Researcher: This site on the phosphocarrier protein HPr mixes exposed strands with many charged side chains, mostly acidic. How can an antibody cover it and make up for the water it displaces?

The target sequence is MYSKEVIVRNKTGIHARPATMFVKMASSFTSDISIEKDGKQANCKSLINILSMGITKDCKIKISADGFDEEKAVSELVKMVEAKFGEA

The starting Fv is VH: EVQLLESGGGLVQPGGSLRLSCAASGFTFSDYDMSWVRQAPGKGLEWVSSIRFKDGTKYYADSVKGRFTISRDNSKNTLYLQMNSLRAEDTAVYYCARGERTDIVHGRGLDVWGQGTTVTVSS VL: QAVLTQPASLSASPGASASLTCTLRSGISVGNYAIYWYQQKPGSPPQYLLRYYSDSDKQQGSGVPSRFSGSKDASANAGILLISGLQSEDEADYYCMITRDGAKVFGGGTKLTVL

Modelled complex:
Amino acid sequence: MYSKEVIVRNKTGIHARPATMFVKMASSFTSDISIEKDGKQANCKSLINILSMGITKDCKIKISADGFDEEKAVSELVKMVEAKFGEA
Amino acid sequence: EVQLLESGGGLVQPGGSLRLSCAASGFTFSDYDMSWVRQAPGKGLEWVSSIRFKDGTKYYADSVKGRFTISRDNSKNTLYLQMNSLRAEDTAVYYCARGERTDIVHGRGLDVWGQGTTVTVSS
Amino acid sequence: QAVLTQPASLSASPGASASLTCTLRSGISVGNYAIYWYQQKPGSPPQYLLRYYSDSDKQQGSGVPSRFSGSKDASANAGILLISGLQSEDEADYYCMITRDGAKVFGGGTKLTVL
Repeated sequence: MYSKEVIVRNKTGIHARPATMFVKMASSFTSDISIEKDGKQANCKSLINILSMGITKDCKIKISADGFDEEKAVSELVKMVEAKFGEA
Repeated sequence: EVQLLESGGGLVQPGGSLRLSCAASGFTFSDYDMSWVRQAPGKGLEWVSSIRFKDGTKYYADSVKGRFTISRDNSKNTLYLQMNSLRAEDTAVYYCARGERTDIVHGRGLDVWGQGTTVTVSS
Repeated sequence: QAVLTQPASLSASPGASASLTCTLRSGISVGNYAIYWYQQKPGSPPQYLLRYYSDSDKQQGSGVPSRFSGSKDASANAGILLISGLQSEDEADYYCMITRDGAKVFGGGTKLTVL
């Protein structure tokens, strides 16, 4: 299992278009992928679960993956978050 | 009480085959990843194989790929290891181990271990 | 190049503390992995002690005394098992493990002697 922490800095957080982008990318990997905020976890391949997390700007999150592509999965999702999902 | 009980070990000649079984009780077997870990006499722990509960995905150490097959029968609460083309270096105590369960990510640590079954590969 | 390296042996006195290290290979960062610890006494199977990812993400095994604790030394790229208040029953082999690419990877183990 590979894990990395990152701070969400985009205006929208992980809602609406950022949430669909995140789930779509997560679903392209074979590993199991989770996101954690304040002790609450969600399946990164479920849009409903991601939206229920309430992830807003300045939230610290942990992305974890387990499987043969785990390191690539975490790295690409963290990169998407650090690039602010293409937002300001 | 959570229990894992291995069986099927014994003495076998090089090139032979054995099938190990692990009987599980005291938990919902179908909800857990399962693993085999071996320990050669006087040596450390070596992971052999794992099977995921969710989709049955199988993982193998390079040292056993193509020779060993992990499987499970959830209706019998039993884990199996079919060992073919056995070699002297496969001589070890073989442990059945249960994967630590989380709601989302599985197969992290091995939180319950059996007593082990001894496999001896010798001429 | 072993993925996890542990010293072969360590000795410590009753009542003292022992610090057992599990060093990850160069290019594999300890910050990205939970480190699992197991205890094995002679003639017995291994037993799960604990895992440590961070102070906010750790777990003690069932029935494991609080004098066993995990940490990390990022500068040494290592996981650490601390055993405080050493007792004679703590004399055992100790293994670290990570899960990586679907595999479970054990260290070579440390024999702890309590003298």

Modeller: All structures and binding effects here are computed, not measured. Numbering is sequential along each chain. HC and LC mark the antibody's heavy and light chains; unmarked residues belong to HPr. Each candidate is compared with the working design, the best so far.

Researcher: Take LC Y to K at position 53, T to L at 99 and R to K at 100. The tyrosine rests against S3 and K62, the threonine shares a backbone hydrogen bond with M1, and the arginine grazes M1 and E70.

Modeller: Predicted affinity decreases sharply. No reliable bound arrangement emerges, so contacts cannot identify the cause.

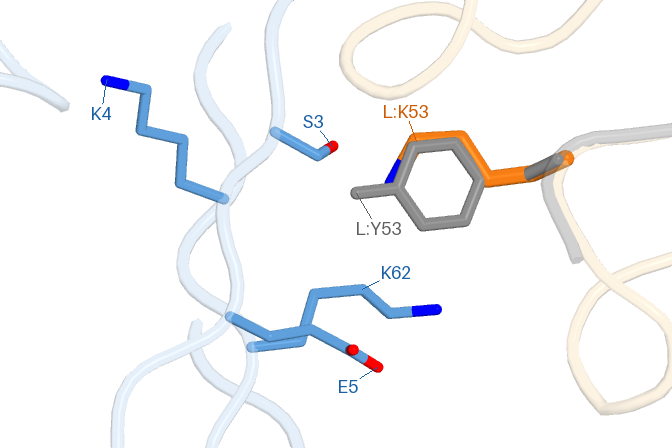
LC Y to K at position 53 near S3 and K62, with the old side chain gray, the new orange and target residues blue. In every panel, a dashed line is a polar contact in that particular model; the discussion ignores those that don't recur across predictions.

Researcher: What about HC V to F at position 105? The valine contacts M1, S34 and D66.

Modeller: This is predicted to improve binding and enters the working design. Phenylalanine lies against D32, I33, S34 and N43, and its broad ring probably covers that strand surface better.

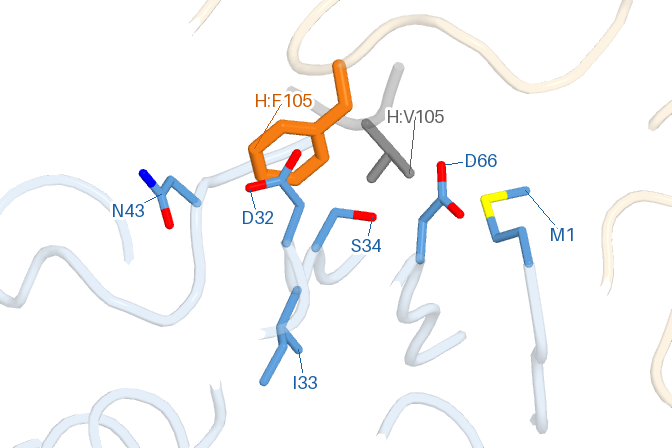
HC V to F at position 105, with D32, I33, S34 and N43.

Researcher: And LC Y to L at position 33, where tyrosine sits against M1 and Y2?

Modeller: The substitution is computed to be strongly unfavorable, with no dependable pose. Branched leucine may be unable to replace a flat ring against HPr's N-terminus.

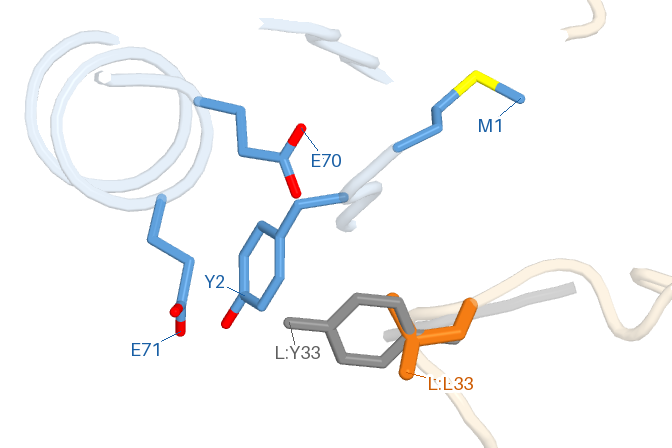
LC Y to L at position 33, with M1 and Y2.

Researcher: Consider HC R to Y at position 108, with LC Y to N at 53 and R to G at 100. Currently these respectively contact M1, lie against S3 and K62, and brush M1 and E70.

Modeller: Together they are expected to hurt badly. The antibody's placement becomes uncertain, and their effects cannot be separated.

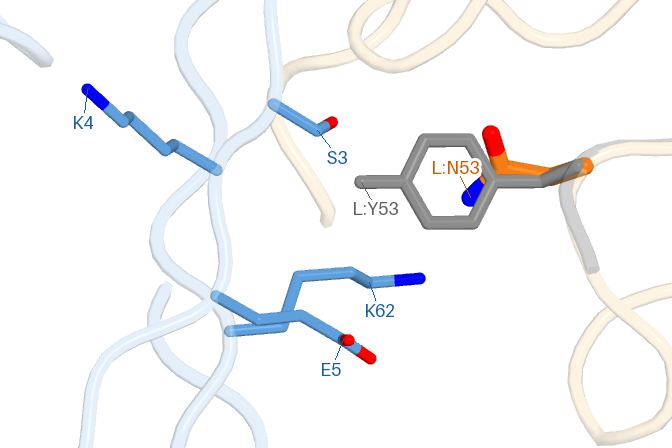
LC Y to N at position 53, overlaid on the earlier pose near S3 and K62.

Researcher: What of LC D to R at position 101? The aspartate makes a backbone hydrogen bond to E70, with their negative charges close together.

Modeller: Predicted affinity increases, and the substitution is kept. Arginine retains that bond, rests against E70 and forms a salt bridge with E71, as LC R100 now does too. Relief of repulsion and added contact with this acidic helix are the likely reasons.

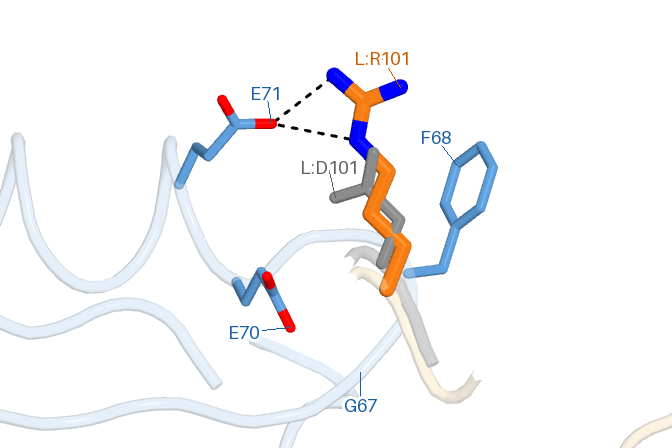
LC D to R at position 101, with E70 and E71.

Researcher: Next come LC N to I at position 32, Y to D at 53 and R to K at 101. The asparagine hydrogen-bonds to Y2 and the S3 backbone, the tyrosine contacts S3, E5 and K62, and the arginine engages E70 and E71.

Modeller: This candidate is predicted to impair binding severely and has no trustworthy pose. Isoleucine's inability to make side-chain hydrogen bonds may contribute, but that substitution is not isolated.

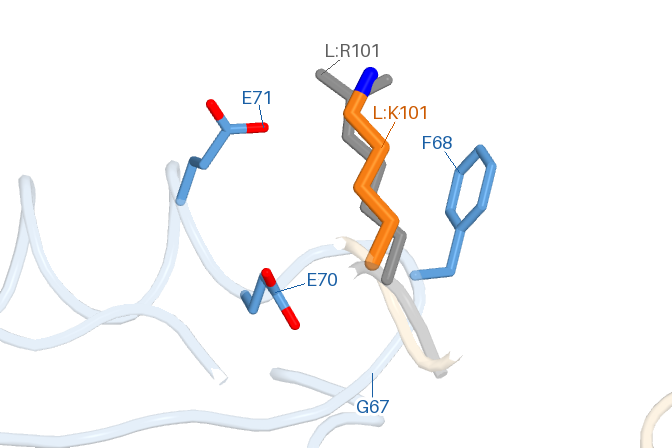
LC R to K at position 101, overlaid on the earlier pose near E70 and E71.

Researcher: How does HC F to W at position 105 fare? In the current model, phenylalanine leans on S34.

Modeller: Predicted affinity is about unchanged, so phenylalanine stays. Tryptophan trades that contact for a backbone hydrogen bond to Q41, perhaps an even exchange.

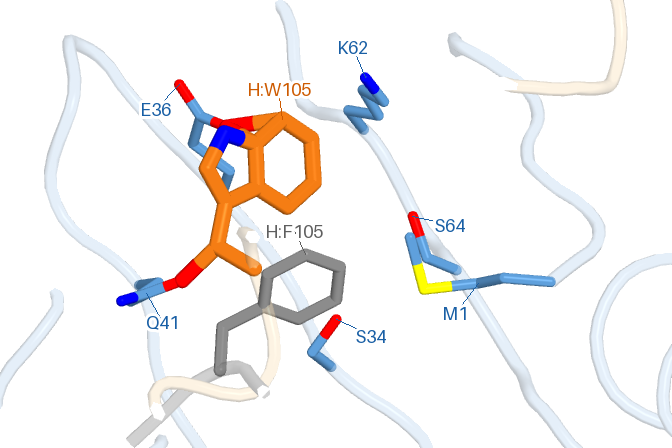
HC F to W at position 105, with S34 and Q41.

Researcher: And HC F to E at position 105, starting from that same S34 contact?

Modeller: That is computed to be highly unfavorable. Glutamate finds no stable partner, and HC I104 loses contact with A42. A carboxylate probably pays heavily for shedding water near acidic D32.

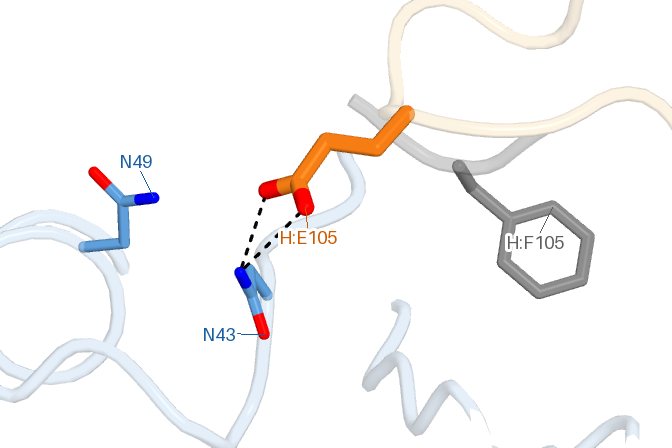
HC F to E at position 105 near N43 and N49, with the old binder overlaid on the new pose.

Researcher: Take HC D to G at position 103, with LC G to S at 31 and A to I at 34. The LC glycine grazes S3; the other two lack steady contacts.

Modeller: The set is expected to help, and all three carry forward. LC I34 reaches M1, LC S31 still grazes S3, and HC G103 brushes Q41. HC I104 gains S34 packing and a backbone hydrogen bond to Q41, while LC T99 adds a hydrogen bond to the M1 backbone. Extra nonpolar contact and a resettled HC loop could both contribute, though no single substitution can be credited.

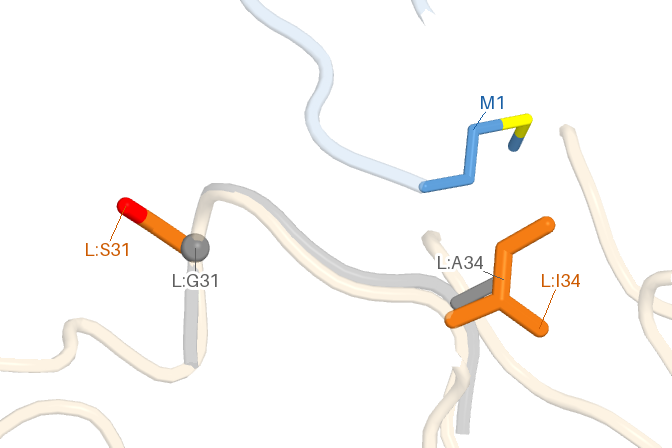
LC G to S at position 31 and A to I at 34, with M1.

Researcher: What about HC F to R at position 105, with LC D to K at 57 and R to F at 101? The phenylalanine covers D32, I33 and S34, the aspartate pairs with K62 near E36, and the arginine pairs with E71.

Modeller: Predicted affinity decreases greatly, leaving no reliable pose to interpret. Lysine facing K62 is one plausible liability.

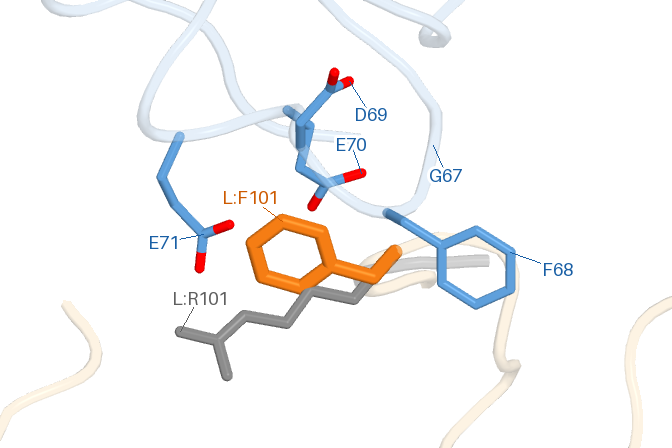
LC R to F at position 101, overlaid on the earlier pose near E70 and E71.

Researcher: Consider HC F to Y at position 105 and H to Y at 106, plus LC G to R at 102. The phenylalanine spans D32 to S34, the histidine skims D66, and the glycine skims G67 and E70.

Modeller: They are predicted to impair binding. HC Y105 keeps the packing and hydrogen-bonds to N43 and the I33 backbone. LC R102 pairs with D32 and contacts D66 and G67. HC Y106 has no steady partner, and F68 packing passes from HC Y59 to LC R101. With so much gained, the contacts do not readily explain the result.

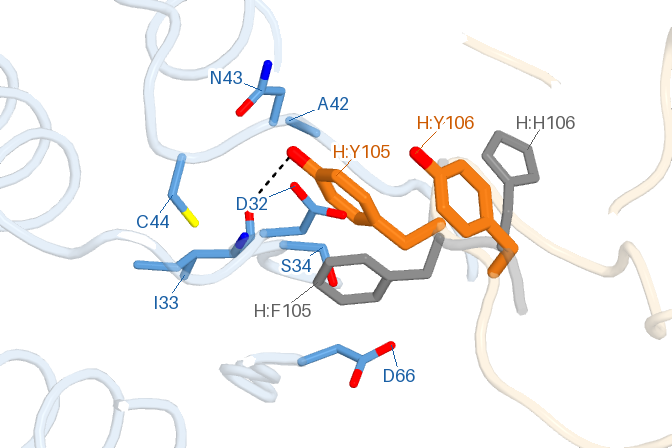
HC F to Y at position 105 and H to Y at 106, with I33, N43 and D66.

Researcher: And HC G to A at position 99, with LC Y to D at 53 and D to E at 55? Only the tyrosine has steady contacts, with S3 and K62.

Modeller: The combination is computed to be roughly neutral and is not kept. LC D53 forms a salt bridge with K62, possibly offsetting the lost packing; the others still lack partners.

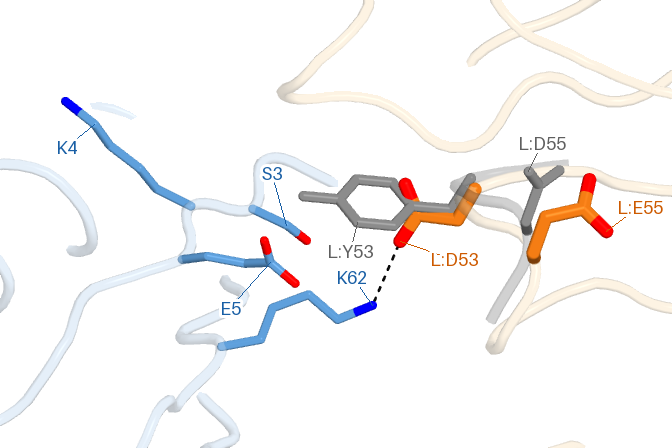
LC Y to D at position 53 and D to E at 55, with S3 and K62.

Researcher: What of LC D to N at position 57? The aspartate pairs with K62 but lies near negative E36.

Modeller: It is expected to hurt. Asparagine only brushes both, suggesting that the salt bridge is worth more than the repulsion costs.

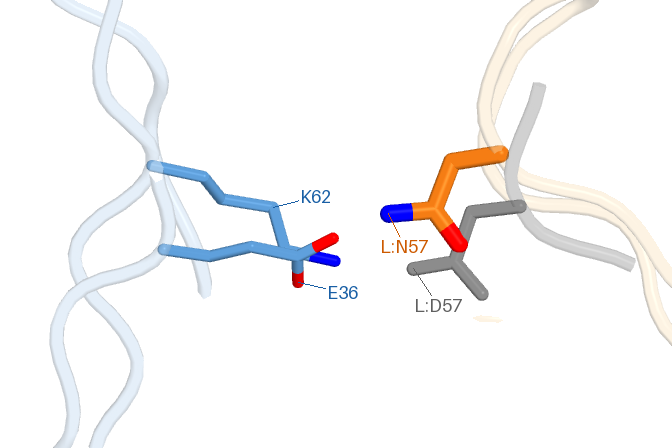
LC D to N at position 57, with E36 and K62.

Researcher: Take HC I to N at position 104 and R to K at 108, with LC R to N at 101. The isoleucine packs against S34, A42 and N43, the HC arginine against M1, and the LC arginine against E70 and E71.

Modeller: Predicted affinity decreases. HC N104 merely grazes Q41, HC F105 loses D32 and I33, and both E71 salt bridges disappear. LC N101 keeps the E70 bond and HC K108 pairs with D66, apparently too little compensation.

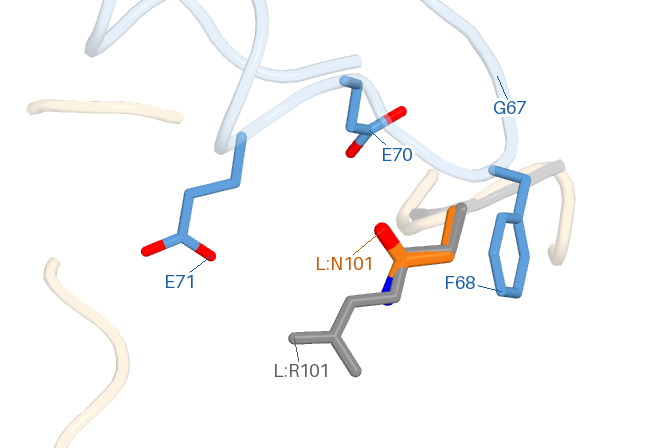
LC R to N at position 101, with E70 and E71.

Researcher: How about LC I to L at position 34, which contacts M1?

Modeller: Predicted binding hardly changes, so isoleucine remains. Leucine also meets M1, while HC R108 trades M1 for a salt bridge with D32. Either aliphatic shape seems adequate.

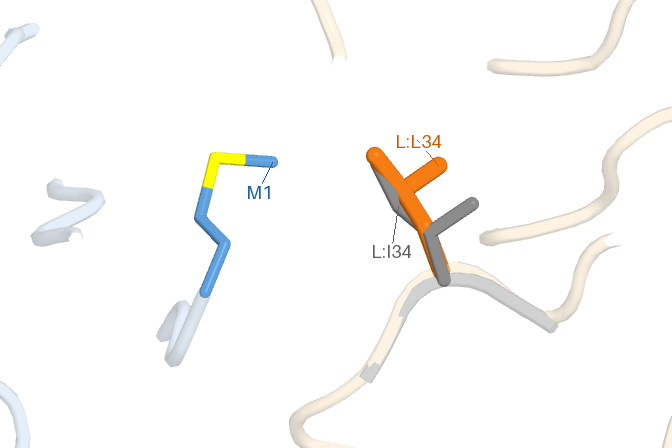
LC I to L at position 34, with M1.

Researcher: Consider HC F to P at position 105, with LC S to R at 31 and G to T at 102. The ring covers D32 to S34, the serine grazes S3, and the glycine grazes G67 and E70.

Modeller: This is computed to be unfavorable. Proline keeps those partners and adds D66, threonine meets G67, and arginine finds nothing steady. The contacts offer no clear explanation.

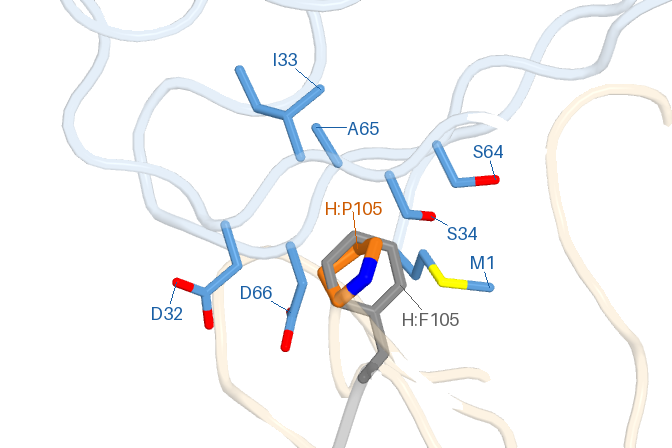
HC F to P at position 105, with D32, I33, S34 and D66.

Researcher: And LC R to Y at position 101, where arginine contacts E70 and pairs with E71?

Modeller: It is expected to make little difference, and arginine stays. Tyrosine preserves the backbone bond and packing, and hydrogen-bonds to E71. Positive charge therefore seems optional here.

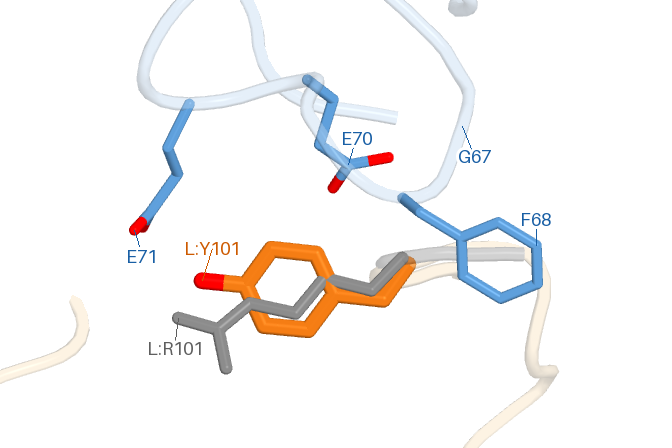
LC R to Y at position 101, with E70 and E71.

Researcher: What does LC Y to D at position 53 do alone, replacing the ring against S3 and K62?

Modeller: Predicted affinity holds about level, and tyrosine is retained. Aspartate again pairs with K62, which plausibly balances the lost packing.

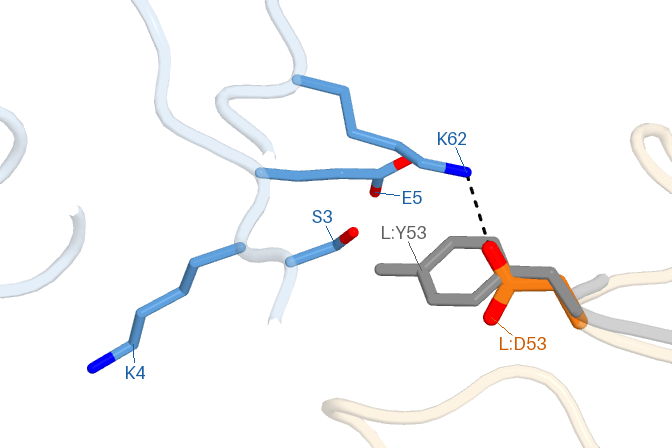
LC Y to D at position 53, with S3 and K62.

Researcher: Which design ranks best overall?

Modeller: It carries HC G103 and F105 with LC S31, I34 and R101. Its modelled interface is confident, and its predicted binding is far better than the start's.

Its sequence is VH: EVQLLESGGGLVQPGGSLRLSCAASGFTFSDYDMSWVRQAPGKGLEWVSSIRFKDGTKYYADSVKGRFTISRDNSKNTLYLQMNSLRAEDTAVYYCARGERTGIFHGRGLDVWGQGTTVTVSS VL: QAVLTQPASLSASPGASASLTCTLRSGISVSNYIIYWYQQKPGSPPQYLLRYYSDSDKQQGSGVPSRFSGSKDASANAGILLISGLQSEDEADYYCMITRRGAKVFGGGTKLTVL

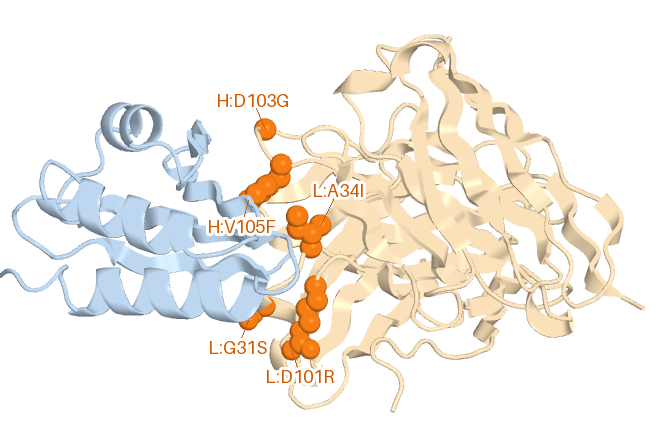
The whole final complex, with HPr pale blue, the antibody pale orange and side chains differing from the start as orange spheres.

Researcher: What does this target want from a binder?

Modeller: The predictions favor nonpolar cover over D32 to S34, A42 and N43, supplied by HC F105 and I104, with tryptophan tolerated at HC position 105. At HPr's N-terminus they favor aromatic LC Y33, accompanied by isoleucine or leucine at LC position 34 and hydrogen bonds from LC N32 and T99.

Around these patches, HC R52 pairs with D32 and D66, and LC D57 with K62. LC position 101 suits arginine or tyrosine against E70 and E71, while LC position 53 accepts tyrosine or aspartate. The predictions argue against acids at HC position 105 or LC position 101, replacing the LC Y33 ring with leucine, and neutralizing LC D57.